Shaping a nanobody interface against an Smr domain-containing protein

An isoleucine on a helix of the target, an Smr domain-containing protein from Candidatus Uhrbacteria, lies at the centre of the site studied here, ringed by nonpolar side chains of the starting nanobody. Every structure and every effect on binding described below is a computer prediction rather than a measurement.

Target sequence: MPKPWKQSRESSRAIDTPESIAESKIFGAELSGNAPSIDLHGLDTDAGVHDLDIFLHSAFMRGEDVIKVIHGRGTGKMREAVHAFLSKQNIVETFRDGRSAAEISGVTYVVLRKRE

Starting nanobody sequence: QVQLQESGGGLVQPGGSLRLSCAASGDNVDELERGWYRQAPGHQRELVAVKFDDDSTYYTESVKGRFTISRDNARKMVYLQMNSLKPEDTAVYYCNAFRYENEDGKTIFRIYWGQGTQVTVSS

This is the structural model for those sequences.
């Protein structure tokens, strides 16, 4: 289950916060296009979330930093199901929508916690 | 493309045994990670067993010691040997397969599912 992001401020160095590190990873993935991805188009929400669960855990075990979930814009129901699922996953550090014109509302980027 | 076909389901008495088979066809099927899932009426599909490409295995707790997953790459088959069956094992059993594929420099996660085979353990 994802947990709300907790921020611990120890210093004034802006680039050291967990939020800024995670955003740098997503930004890099957006620019490079290298993040592993899953395409959930055409699936109903239960099937999409089930397939995403498999992908998420596989990517975590491989040590991936960032993954890309392609769910499409549609009615928004798949996006909502994906975000609800991700918010409950303890291996997810944070996630957000893609921001480019090509990806807005159709893609979610996910930052994974490090494996111990 | 990859296609999966399950077989071997049926009706069995408690304590009995069944062997499920899953044939894979398509490109580079030896690279696939393979698994078995099941879905009982009114429940979500749940993981039963996985055979990873490094030959390690995972089993959900309720089937440990009773079920054995095995793989025959020469025949492109994965099997689930189910012993000491209980009414609680009644479900549609699905095989699946997954891998990371490179397409035009992008890494894409692909999942393939079979259509399922019914296992019924009547008390």

Residues are numbered sequentially along each chain, not by an antibody scheme. The central isoleucine is target I54, which meets the binder's framework residues Y37 and W113 and its CDR3 residues F98, F109 and I111. Binder Y100 rests against target P36, F55 and R62, while binder T107 and F109 make backbone hydrogen bonds with a target strand at S37. Each candidate is built on, and compared with, the best design so far, called the template.

1. F98Y with Y100R, binder against the target: a large predicted regression from the template. In the template, F98 lies on target I54, and Y100 adds hydrogen bonds with target S58 and the backbone of A59 to its ring contacts. The candidate has no reliable bound structure. Exchanging a ring for a positive charge near target R62 is a plausible cost, but cannot be separated from the hydroxyl added at 98.

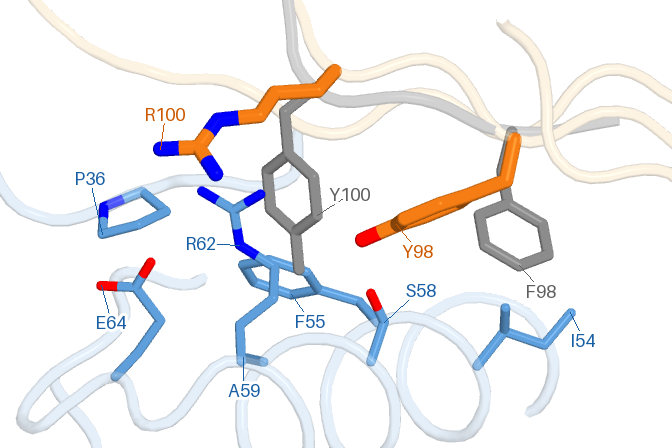
Y100R and F98Y overlaid on the template's pose near target I54, F55 and R62, with old side chains gray, new ones orange and target residues blue. The close-ups each come from a single predicted structure, whose polar contacts are dashed; some don't hold up in repeat predictions, and the text doesn't count them.

2. If we introduce F109I and I111G, we see much looser predicted binding. The ring of F109 covers target I54, F55 and S58, and I111 lies against target D51 and I54. No dependable complex emerges, but shrinking one side chain and deleting the other probably leaves this stretch of helix poorly covered. Glycine may also make CDR3 more flexible.

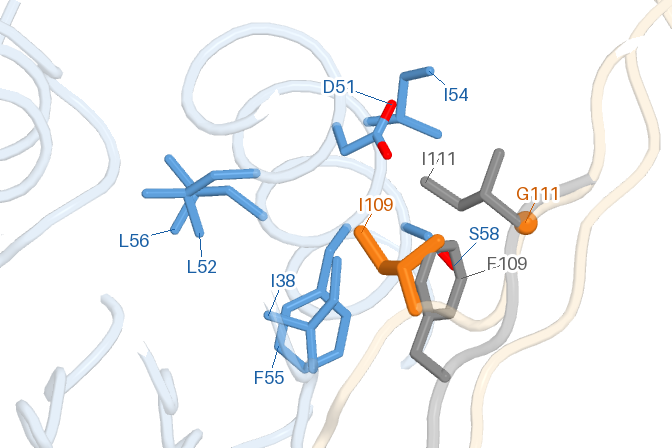
F109I and I111G superimposed on the template's pose beside target D51, I54, F55 and S58.

3. F98Q, I108L and F109I leave the binder's predicted hold on the target much looser than the template's. I108 only grazes target S37, whereas both phenylalanines press on target I54. Losing the two rings together, one to a polar amide, is the likelier cause, although the candidate's placement is too uncertain to confirm it.

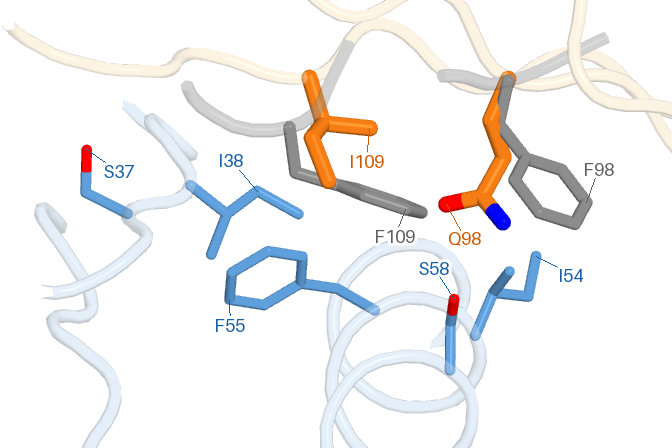
F109I and F98Q with target S37, I38, I54, F55 and S58.

4. F52Y, K106N and I108V, taken together: a predicted improvement on the template. Binder position 52, in CDR2, has no consistent target contact with either ring. Position 106 brushes target G33, and position 108 brushes target S37, both before and after. The substitutions add a hydroxyl, remove a positive charge and trim a side chain, but the contacts do not explain the gain. All three are carried forward.

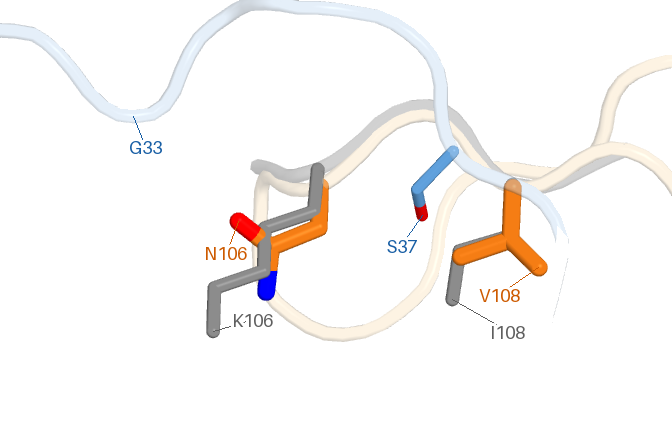
K106N and I108V beside target G33 and S37.

5. If we introduce D53V and Y100W, we see tighter predicted binding. W100 keeps the tyrosine's contacts with target P36, F55 and R62 and still hydrogen-bonds to S58. It gives up the bond to the target A59 backbone but now packs against both S58 and A59. The broader indole probably fills the space between helix and loop more fully. Binder residue 53 makes no lasting contact in either form, though an indirect contribution remains possible. Both substitutions enter the template.

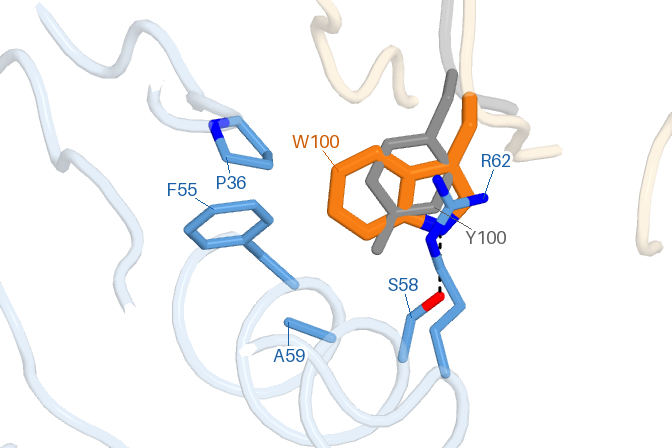
Y100W among target P36, F55, S58, A59 and R62.

6. T107S, F109V and I111P leave the modelled hold far looser, with no trustworthy bound arrangement. In the template, T107 and F109 pair their backbones with target S37, and the three side chains span target P36, F55, I54 and D51. Each replacement is smaller, and proline also restricts the backbone, so packing and strand pairing may suffer together.

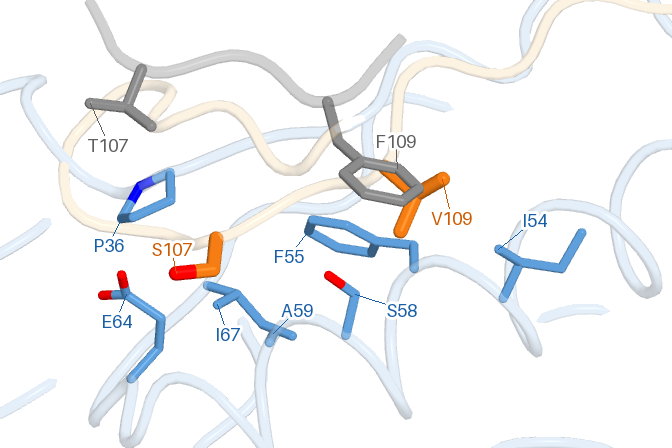
F109V and T107S laid over the template's pose near target P36, I54, F55 and S58.

7. F98Y with F109Y, binder against the target: a large computed regression. Locally the tyrosines gain contacts, since Y98 hydrogen-bonds to target D51 and Y109 reaches target I38. However, the binder shifts: its R45 leaves target H50, its I111 leaves target I54, and its W113 loses the hydrogen bond to target D51. Making room for two hydroxyls apparently costs more across the interface than it returns nearby.

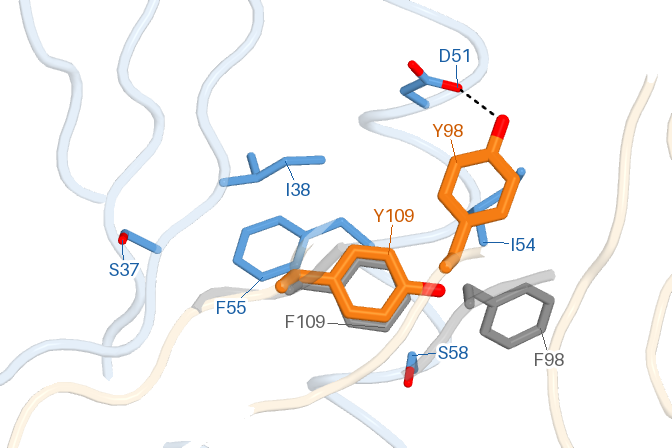
F109Y and F98Y alongside target I38, D51, I54 and F55.

8. If we introduce N96I, V108S and F109I, predicted binding stays about steady. I109 touches target I38 and F55 but lacks the phenylalanine's contacts with I54 and S58 and its backbone bond to S37. Meanwhile I96 settles on target I54, which the asparagine only skimmed, and S108 remains marginal. Binder Y37 and Q39 gain hydrogen bonds to target D53 and H50, respectively. These gains may offset the lost ring, unlike the substitutions that accompany F109I in candidates 2 and 3. The template is unchanged.

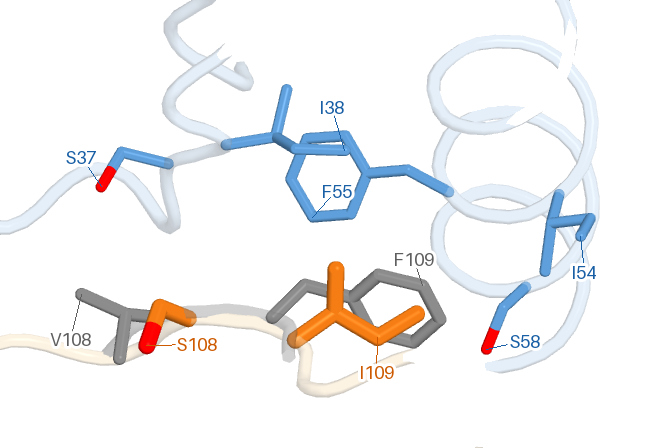
F109I and V108S next to target S37, I38, I54 and F55.

9. Y58W, T107E and I111V leave the predicted hold tighter than the template's. W58 reaches target H57, where the tyrosine had no stable contact. E107 preserves the contact with target P36 and the backbone bond to S37, and adds a salt bridge to R62, albeit close to the like charge of target E64. V111 still covers target D51 and I54, and binder Y37 gains hydrogen bonds to target D53 and the I54 backbone. The benefit plausibly comes from extending the interface around an intact centre, though no substitution is tested alone. All three are kept.

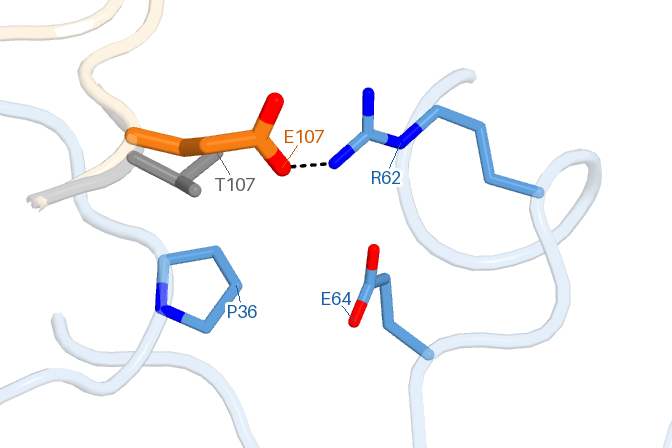
T107E with target P36, R62 and E64.

10. E107D, F109L and V111I, as a set: a large predicted regression, without a credible complex. Aspartate has less reach than the glutamate that pairs with target R62. Leucine lacks the flat face of F109, which in this template meets target I38 as well as I54, F55 and S58. These two are the stronger suspects, because earlier templates accommodate isoleucine at 111.

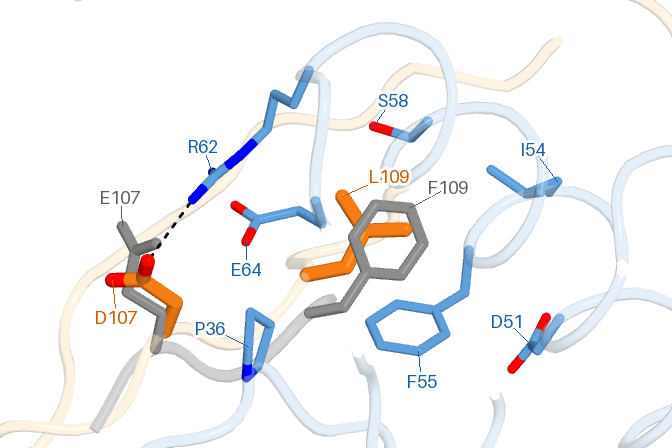
F109L and E107D near target P36, I54, F55 and R62.

11. If we introduce Y52F, F109W and V111A, we can expect far looser binding. Binder Y52 now hydrogen-bonds to target H57, and phenylalanine lacks its hydroxyl. Tryptophan may be too bulky for the space at 109 between the target's strand and helix, while alanine offers little surface to target D51 and I54. With no well-defined pose, these remain inferences.

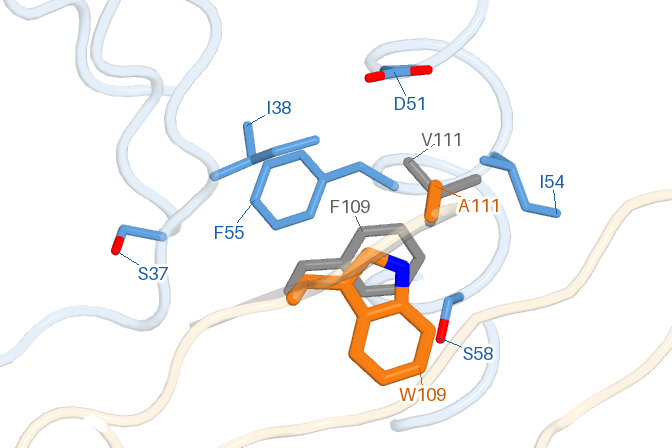
F109W and V111A placed on the template's pose by target I38, D51, I54 and F55.

12. W58G, F98V and V111N leave the computed hold much looser, and the binder cannot be placed with confidence. Glycine removes the ring lying on target H57. Valine shortens the side chain that spans target I54 and S58, and asparagine brings a polar group to I54. All three would be expected to reduce nonpolar contact with the helix.

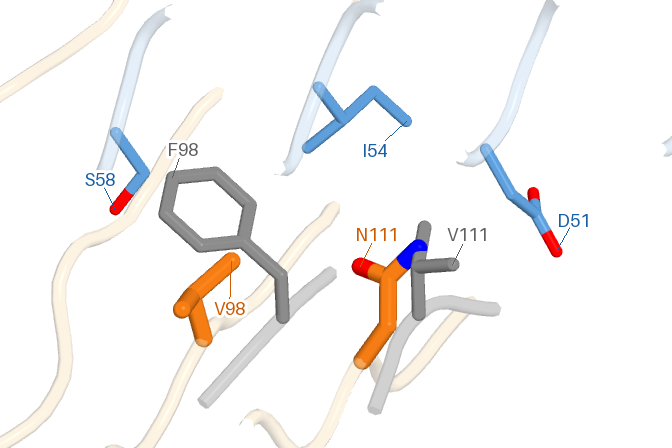
V111N and F98V beside target D51, I54 and S58.

13. F98E with V108I, binder against the target: a large predicted regression. Where F98 presses on target I54 and S58, E98 scarcely reaches them. Binder Y37 loses its contacts with target D53 and its bond to the I54 backbone, although binder W113 gains contact with I54. Position 108 merely grazes target S37 either way, so the glutamate is the more probable cause: it puts a charge beside a hydrophobic residue on a helix that already carries acidic groups.

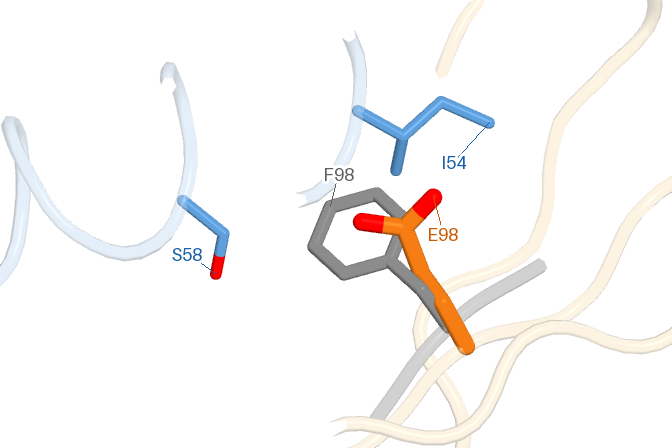
F98E next to target I54 and S58.

14. If we introduce F98Y, V108Q and V111Y, we see much looser modelled binding and no convincing pose. In the template, F98 and V111 share target I54, while V108 is peripheral. Tyrosine at 111 may crowd a place that valine or isoleucine fits. F98Y again accompanies a large loss, as in candidates 1 and 7, but never appears alone.

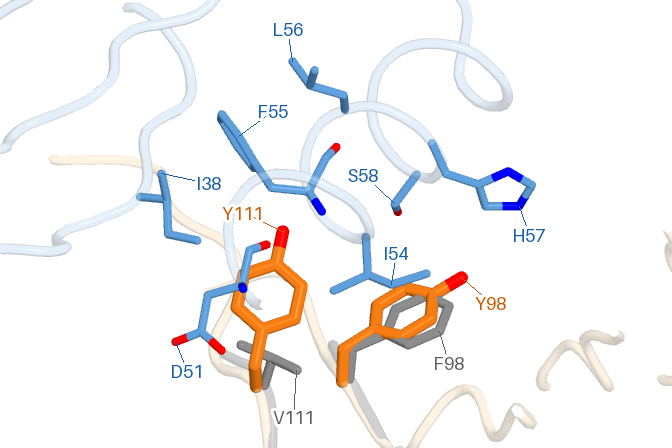
F98Y and V111Y overlaid on the template's pose around target D51, I54 and S58.

15. F98N, W100D and F109Y leave the predicted hold far looser. The template's three rings form a broad surface over target I54, F55 and S58, and two now give way to short polar groups. Aspartate at 100 could in principle pair with target R62, but no reliable structure supports this, and it is unlikely to replace the indole's packing.

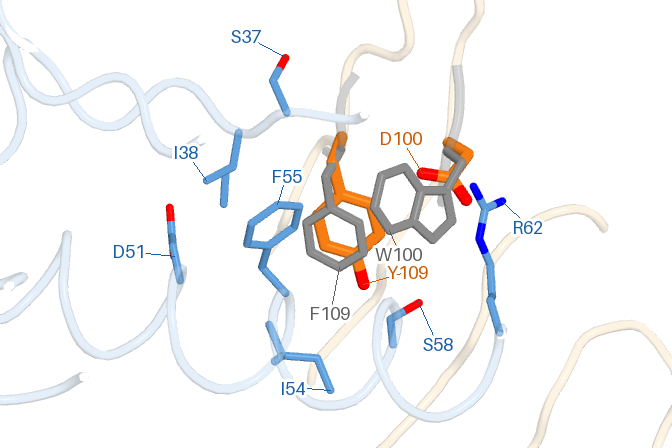
F109Y and W100D superimposed on the template's pose near target I54, F55, S58 and R62.

16. W100K, E107M and V111H, in combination: a large computed regression, with the bound geometry unresolved. Lysine replaces the ring beside target R62 with a like charge, just as methionine removes the arginine's salt-bridge partner. Electrostatics at this end of the helix probably worsen, and histidine is also a bulkier, more polar neighbour for target I54 than valine.

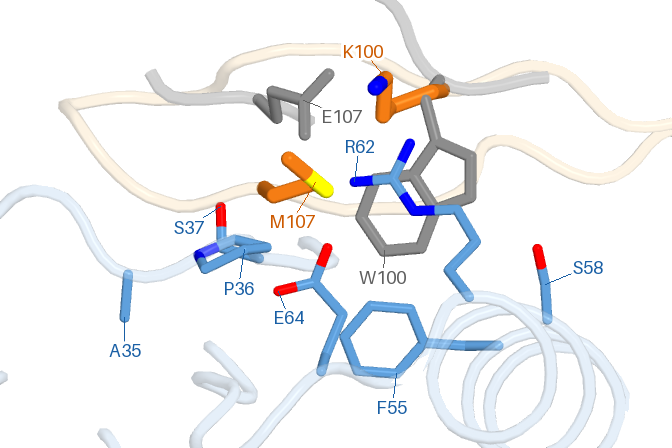
E107M and W100K laid over the template's pose by target P36, F55, R62 and E64.

17. If we introduce W100M, N106Q and F109Q, we see much looser predicted binding. W100 and F109 both lie on target F55, and N106 now rests against target N34. The candidate yields no dependable pose. Methionine is nonpolar but cannot donate a side-chain hydrogen bond to target S58, and two flexible chains probably cover F55 less well than two rings.

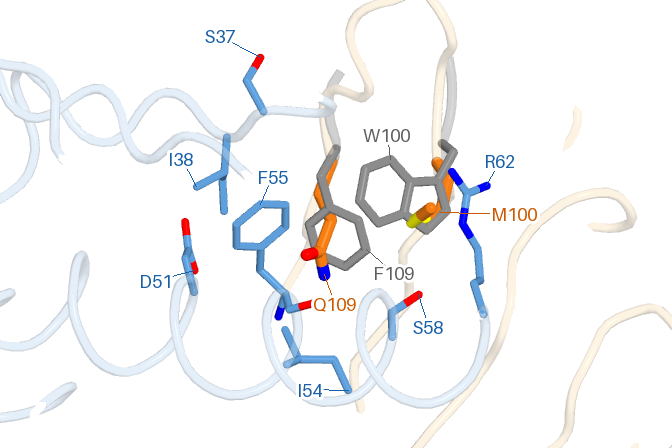
F109Q and W100M placed on the template's pose among target I38, F55, S58 and R62.

18. N96D and W100Q leave the expected hold far looser, and the binder's position uncertain. Glutamine can donate a hydrogen bond, as W100 does to target S58, but has much less surface for target P36, F55 and A59. This suggests that hydrogen bonding alone is insufficient at 100, although the new charge at 96, on the fringe of target I54, may share the cost.

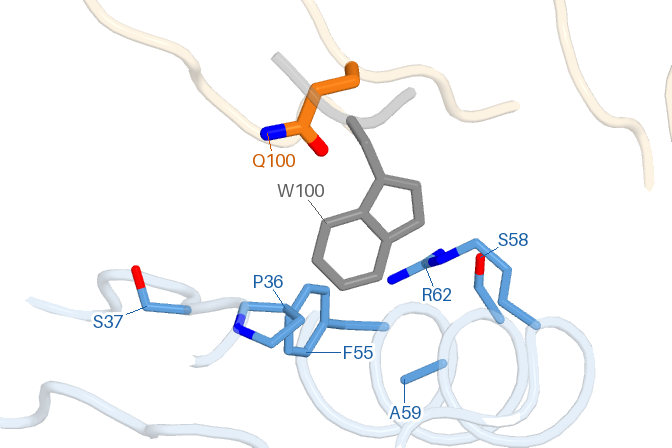
W100Q with target P36, F55, S58, A59 and R62.

19. W58Q, F98N and F109P, binder against the target: a large predicted regression, with no secure model of the complex. The substitutions strip away rings that cover target H57, I54 and F55. Proline also has no backbone amide hydrogen, so it may disrupt the pairing of position 109 with target S37.

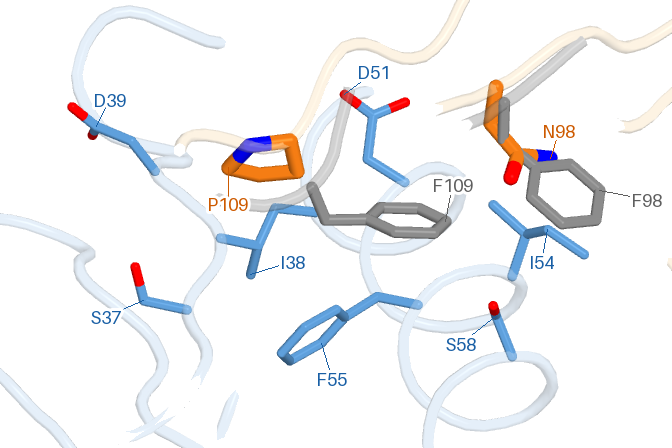
F109P and F98N overlaid on the template's pose near target S37, I38, I54 and F55.

The best design overall is candidate 9, which is predicted to bind far better than the starting nanobody. It carries F52Y, D53V, Y58W, Y100W, K106N, T107E, I108V and I111V.

Final nanobody sequence: QVQLQESGGGLVQPGGSLRLSCAASGDNVDELERGWYRQAPGHQRELVAVKYVDDSTWYTESVKGRFTISRDNARKMVYLQMNSLKPEDTAVYYCNAFRWENEDGNEVFRVYWGQGTQVTVSS

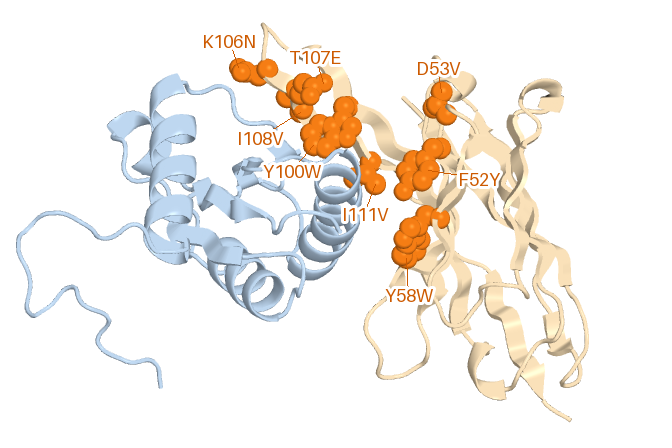
The whole final complex, with the target pale blue, the binder pale orange and side chains that differ from the start as orange spheres.

For this target, the predictions favor a CDR3 that covers the nonpolar helix face while pairing its backbone with the strand at target S37. The preferred binder residues are phenylalanine at 98 over target I54, tryptophan at 100 between target P36 and the helix, and phenylalanine at 109 across target I38, I54 and F55. Isoleucine at 109 breaks even only alongside N96I and V108S. Position 111 suits a branched aliphatic side chain, either valine or isoleucine.

Around this core, the favored design offers glutamate at 107 to target R62, and tryptophan at 58 and tyrosine at 52 to target H57, though each arrives with other substitutions. The binder's framework completes the surface, with Y37, R45, L47 and W113 lining the target helix from H50 to H57.

The predictions disfavor combinations that put charged or small polar residues at binder positions 98 and 100, add hydroxyls to the rings at 98 and 109, make 111 very small, bulky or polar, or place proline at 109 or 111. An extra hydrogen bond appears worthwhile only when the packing around target I54 and F55 survives it.